The surface covered by this binder was a stretch of helices, with exposed isoleucines along its middle, a group of glutamates at one end and an arginine at the other. It belonged to restriction endonuclease subunit S from Cyanophyceae, of which the sequence here may be a single domain. All structures and outcomes below were computed by a model, and none was measured in an experiment.

Target sequence: MALPSNFDDLLNQIGIELNELNSILSQSIKIVRERINLFPENIILMQIYSTLNNYALFAQNTQRRTQEAIEYLANSENISEENIREFGEDLSEQLGRIIEAKIVVNTIRNRLEK

Starting binder, an antibody Fv: VH: QVQLVQSGAEVKKPGASVKVSCKASGYTFTKYLMHWVRQAPGQGLEWMGRIYPRTGYTKYAPRLQDRVTMTRDTSTSTVYMELSSLRSEDTAVYYCARSKVSDPSLDYWGQGTTVTVSS VL: DVVMTQSPLSLPVTLGQPASISCKSSQSVLLLDLVNALNWFQQRPGQSPRRLIYEASDLASGVPDRFSGSGSGTDFTLKISRVEAEDVGVYYCMQTLQLPFTFGQGTRLEIK

Binder residues carry H: for the heavy chain or L: for the light chain, and target residues have no prefix. Numbering runs sequentially along each chain rather than by an antibody scheme. At the start, CDR-H2 faced the glutamates and Ile99, CDR-H3 lay near Ile103, and CDR-L1 covered the patch around Ile108. Each step was made on, and compared with, the best design so far, called the template.

Step 1 was L:V35L, and as a result much of the predicted affinity was lost. In CDR-L1, L:Val35 had rested against Thr107 and Arg111, but with leucine the complex could not be modelled reliably. The longer side chain may have crowded a close fit.

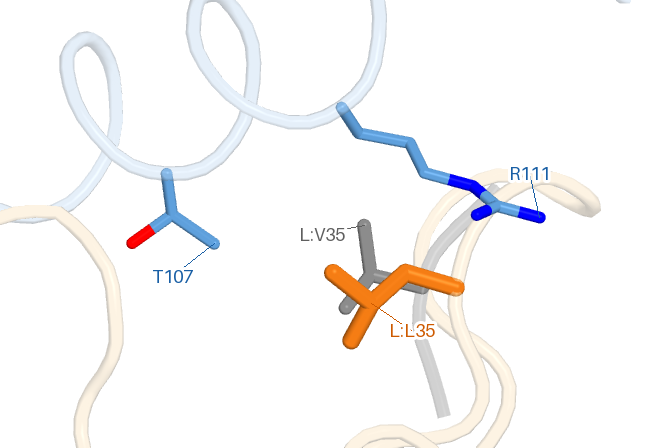
L:V35L beside Thr107 and Arg111, with the old side chain in gray, the new one in orange and target residues in blue. In every panel, a dashed line is a polar contact in that particular model; some don't hold up in repeat predictions, and the text doesn't count them.

Step 2 moved to CDR-H2. Put simply, H:T55L made the binder stick far less tightly in the prediction. H:Thr55 had packed against Gln13 and Ile99, and the variant had no dependable binding position. Leucine is larger and lacks a hydroxyl, which perhaps suited this partly polar spot poorly.

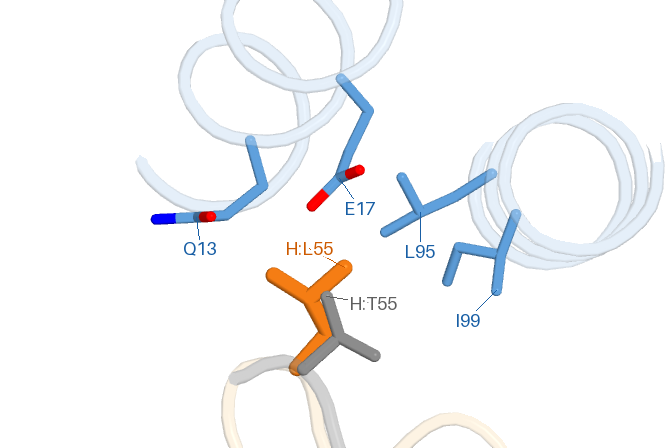
H:T55L with Gln13, Glu17, Leu95 and Ile99.

Step 3 was L:V35A, which I'd call a loser for predicted binding, though by less than leucine. No trustworthy pose emerged, but alanine was plausibly too short to reach Thr107 and Arg111 as valine had. With both a larger and a smaller side chain faring worse, the position appeared sensitive to size.

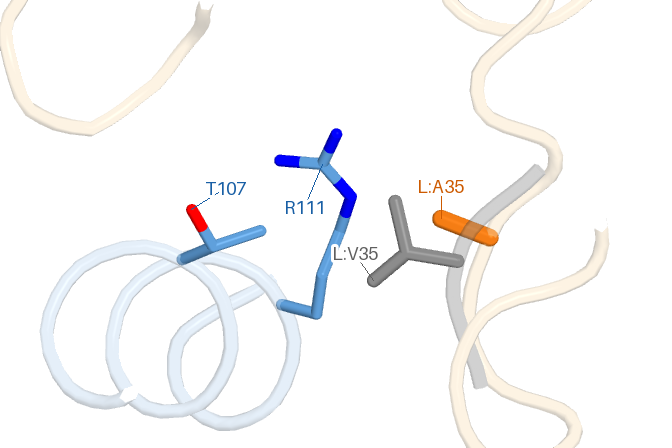
L:V35A with Thr107 and Arg111.

As a result of H:R54N + H:Y57N in step 4, predicted affinity fell steeply. H:Arg54 had formed salt bridges with Glu17 and Glu20, while H:Tyr57 had lain over Gly96, Ile99 and Glu100 and hydrogen-bonded to that glutamate. The variant could not be placed with confidence. Because CDR-H2 gave up a charge and an aromatic ring together, their separate costs were unknown.

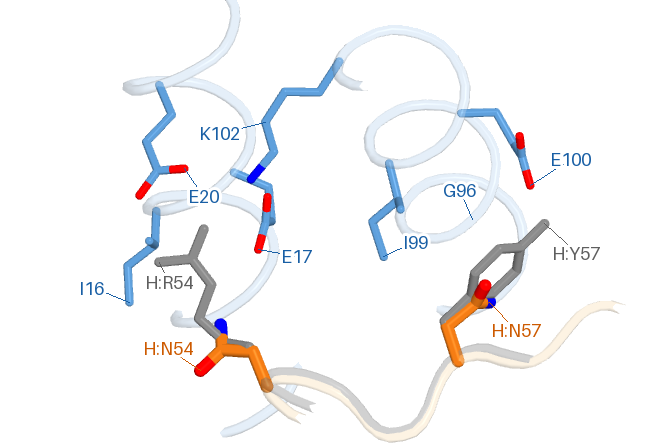
H:R54N + H:Y57N laid onto the template's pose, near Glu17, Glu20, Gly96, Ile99 and Glu100.

In step 5, H:R54S + H:T55Q left the modelled binder holding on much less tightly, with no reliable pose. Serine could not reproduce the arginine's salt bridges, and glutamine put a longer chain where threonine had met Gln13 and Ile99. Either substitution could have been responsible.

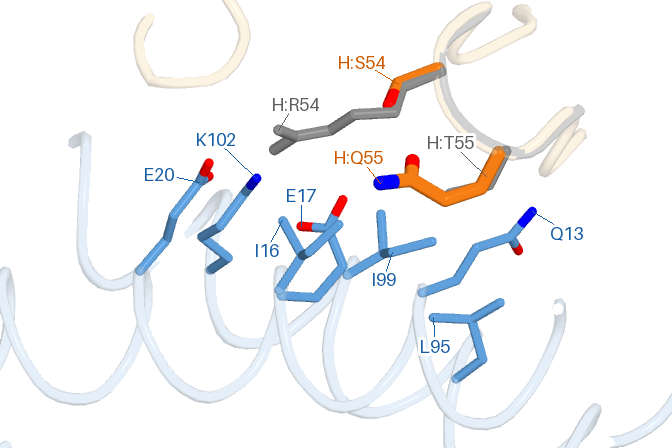
H:R54S + H:T55Q laid onto the template's pose, near Gln13, Glu17, Glu20 and Ile99.

Step 6 was H:R54S alone, and I'd call it a heavy loser for predicted binding. The binder's placement was again uncertain, so the serine was enough to do the damage without the glutamine. Although H:Arg54 had sat near the like charge of Lys102, its pairing with Glu17 and Glu20 seemed to outweigh any repulsion.

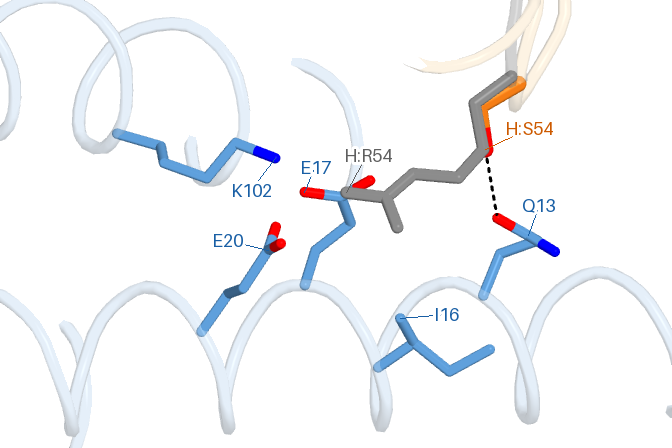
H:R54S with Gln13, Ile16, Glu17, Glu20 and Lys102.

Step 7 introduced H:Y52F, and a large share of the computed affinity was lost as a result. In CDR-H2, H:Tyr52 had hydrogen-bonded to Glu17 and Lys102 while leaning on Ile99. Phenylalanine kept the ring, yet gave no convincing complex. Since the two residues differ only by a hydroxyl, that group's hydrogen bonds were probably important.

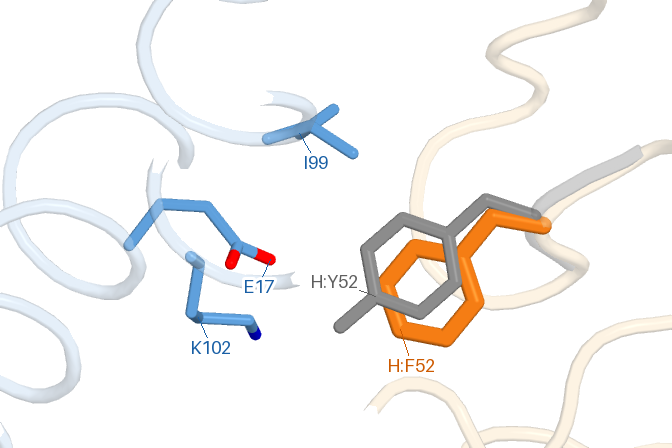
H:Y52F laid onto the template's pose, near Glu17, Ile99 and Lys102.

Put simply, H:Y52H in step 8 made the predicted grip far weaker, and the pose was unresolved. Histidine can form hydrogen bonds, but its nitrogens sit closer to the backbone than a tyrosine hydroxyl does. They may have fallen short of Glu17 and Lys102.

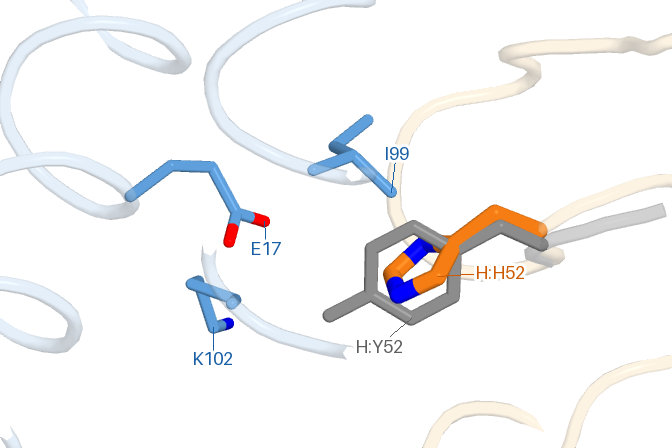
H:Y52H with Glu17, Ile99 and Lys102.

In step 9, I'd call H:Y52A another severe loser for predicted binding. Alanine removed both the ring that met Ile99 and the hydroxyl, and no reliable complex remained to inspect. Together, the three replacements suggested that this position needed a polar group held at the full reach of tyrosine. The starting design was still the template.

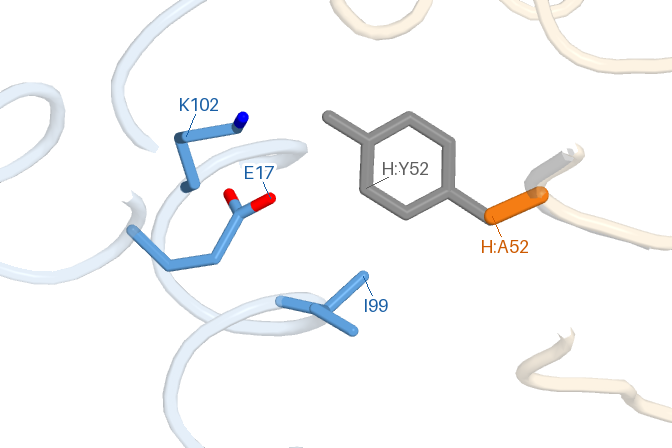
H:Y52A laid onto the template's pose, near Glu17, Ile99 and Lys102.

As a result of H:V101L in step 10, predicted affinity rose greatly, and the variant became the template. In CDR-H3, H:Val101 had packed against Ile103, whereas the leucine only grazed Lys102, Ile103, Asn106 and Thr107. Its own contacts therefore did not explain the gain.

Elsewhere, H:Leu33 settled against Ile103, H:Thr55 reached Glu17, and L:Leu34 gained a backbone hydrogen bond with Arg111, while L:Leu31 lost its contact with Thr107. These changes spanned both chains, so the larger residue may have altered how the whole Fv was seated.

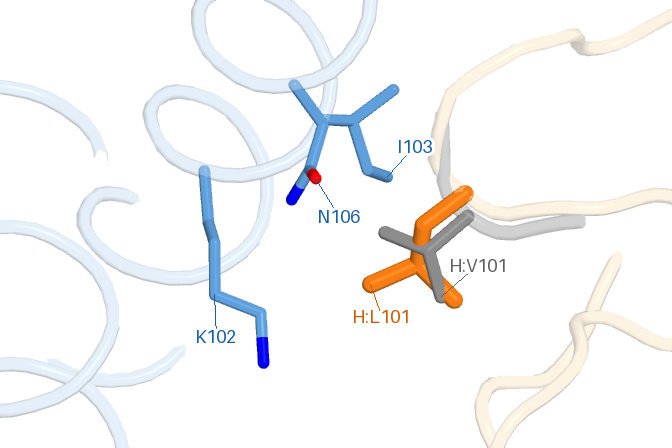
H:V101L with Lys102, Ile103 and Asn106.

Step 11, H:L33W + H:R54K, made the binder stick much less tightly in the model, which could no longer position it with confidence. Tryptophan may have been too bulky where H:Leu33 of CDR-H1 had met Ile103. Lysine kept the positive charge but lacked the broad guanidinium group with which arginine could engage both Glu17 and Glu20. Neither substitution was tried alone, so the blame could not be divided.

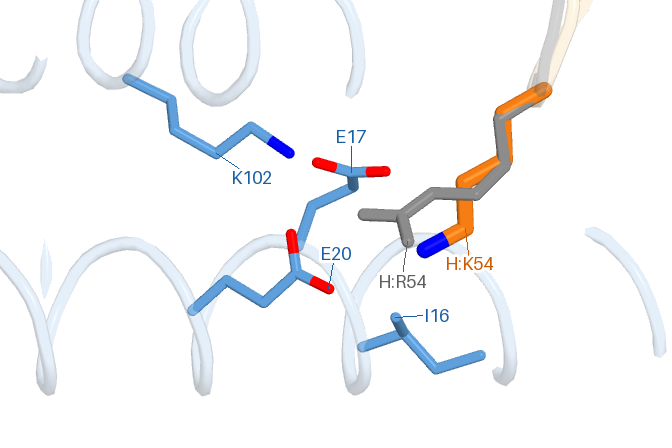
H:R54K laid onto the template's pose, near Ile16, Glu17, Glu20 and Lys102.

Step 12 was H:R54Q, which I'd call a loser for predicted binding. Glutamine hydrogen-bonded to Glu17, but the salt bridges with Glu17 and Glu20 were gone. H:Tyr52 gained packing against Lys102, while H:Thr55 parted from Leu95 and L:Leu34 lost its backbone hydrogen bond with Arg111. A neutral hydrogen bond donor apparently replaced only part of what arginine offered this acidic patch.

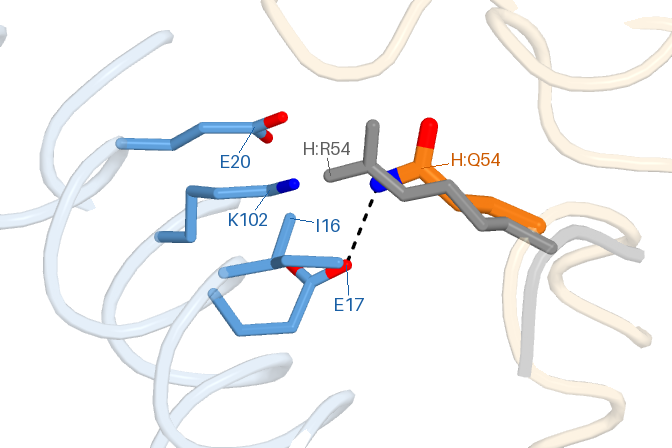
H:R54Q with Ile16, Glu17, Glu20 and Lys102.

As a result of H:T55L + L:V35I in step 13, computed affinity dropped sharply, leaving no credible pose. In the template, H:Thr55 had touched Gln13, Glu17, Leu95 and Ile99, and L:Val35 had touched Thr107 and Arg111. H:T55L had already been very costly in step 2 and could have accounted for this loss too, so little could be concluded about the isoleucine.

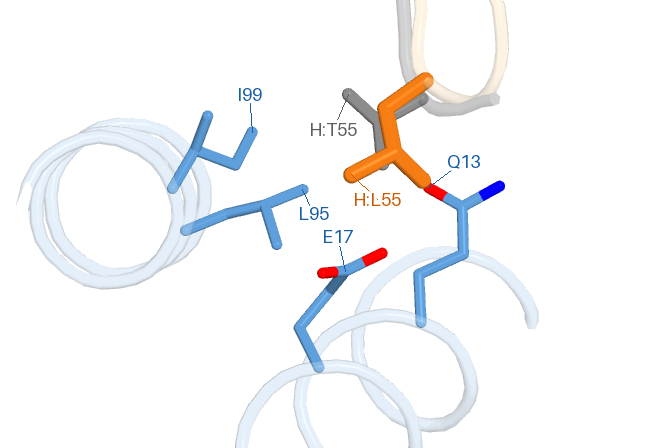
H:T55L with Gln13, Glu17, Leu95 and Ile99.

Put simply, H:T55Y in step 14 loosened the binder's predicted hold. Tyrosine still packed against Gln13, Glu17 and Ile99 and added a hydrogen bond to Glu17. However, the Leu95 contact disappeared, and H:Leu33 came away from Ile103. A large side chain could thus be accommodated here, but its new hydrogen bond seemingly did not repay the lost packing.

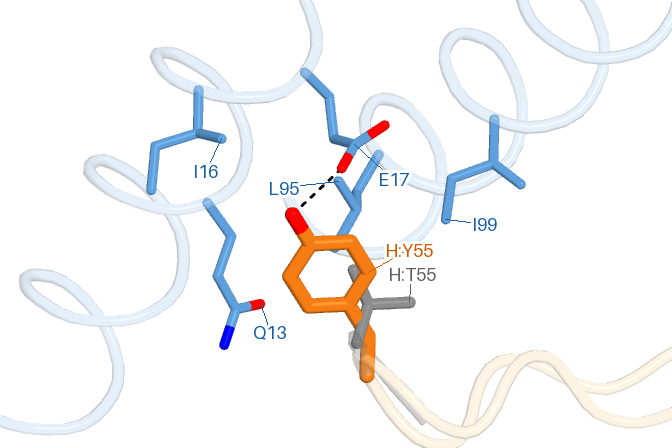
H:T55Y with Gln13, Ile16, Glu17, Leu95 and Ile99.

Step 15 was L:D33G, which I'd call a winner for predicted binding, and it joined H:V101L in the template. In CDR-L1, L:Asp33 had pressed against Ile44, which the glycine only brushed. No added contact explained the improvement. Holding a carboxylate against a hydrophobic side chain costs it favorable interactions with water, so removing it may have lifted a penalty. Glycine might also have let the loop bend more comfortably.

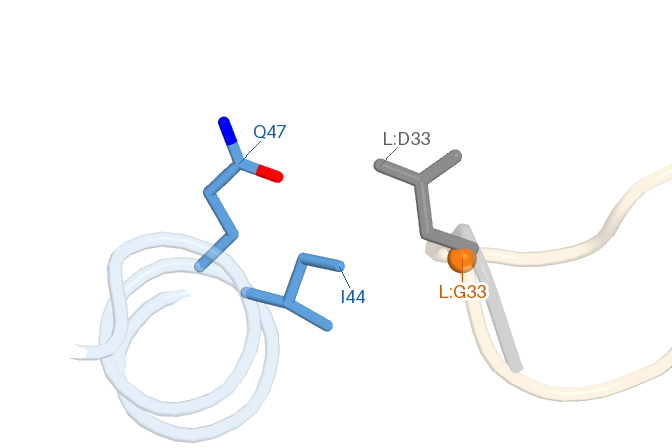
L:D33G with Ile44 and Gln47.

As a result of H:D103V + L:A37L in step 16, predicted affinity was gained, and both substitutions were kept. In CDR-H3, H:Asp103 had made only glancing contact with Thr107, and the valine touched Asn110 just as lightly. In CDR-L1, L:Ala37 had had no consistent partner, whereas the leucine reached Thr107. H:Pro104 also came to rest on Thr107, while H:Ser102 lost its backbone hydrogen bond with that residue. Nonpolar packing around the threonine may have outweighed the lost bond, although neither substitution could be credited alone.

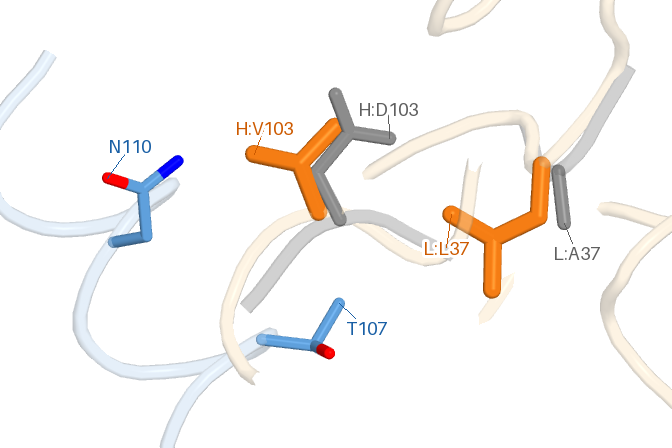
H:D103V + L:A37L with Thr107 and Asn110.

The best design overall carried H:V101L + H:D103V + L:D33G + L:A37L. It was predicted to bind far better than the start, and its interface was modelled with confidence.

Final sequence: VH: QVQLVQSGAEVKKPGASVKVSCKASGYTFTKYLMHWVRQAPGQGLEWMGRIYPRTGYTKYAPRLQDRVTMTRDTSTSTVYMELSSLRSEDTAVYYCARSKLSVPSLDYWGQGTTVTVSS VL: DVVMTQSPLSLPVTLGQPASISCKSSQSVLLLGLVNLLNWFQQRPGQSPRRLIYEASDLASGVPDRFSGSGSGTDFTLKISRVEAEDVGVYYCMQTLQLPFTFGQGTRLEIK

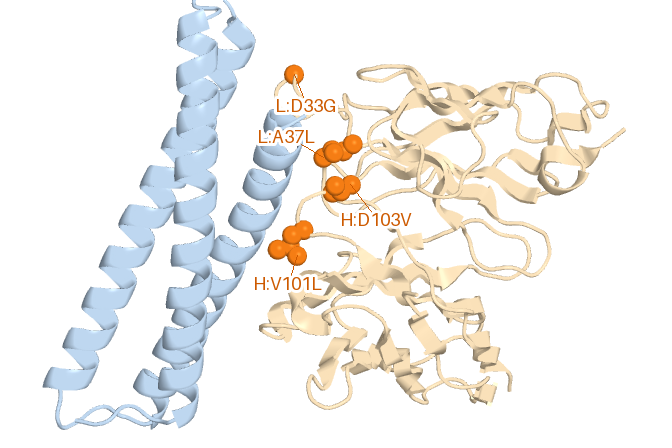
The whole final complex, with the target in pale blue, the binder in pale orange and the side chains that differ from the start as orange spheres.

At the acidic end of this target, the predictions favored a precise set of CDR-H2 side chains: H:Arg54 to pair with Glu17 and Glu20, H:Tyr52 to cover Ile99 and hydrogen-bond to Lys102, and a small, polar H:Thr55 beside them. H:Arg50 and H:Tyr57 held Glu100, although neither was varied alone. Across the middle, they favored nonpolar side chains. In the final model, H:Leu33 and H:Leu101 both lay against Ile103, while H:Pro104, L:Leu31 and L:Leu37 surrounded Thr107.

At the other end, the favored design placed L:Leu32 and L:Leu34 on the hydrophobic patch around Ile108, a glycine near Ile44 and the compact L:Val35 against Arg111. The acidic L:Glu55 and L:Asp58, which were never varied, formed salt bridges with Arg111 and Lys114. The predictions argued against removing the charge of H:Arg54 or the hydroxyl of H:Tyr52, enlarging H:Thr55, resizing L:Val35, or leaving an aspartate against Ile44.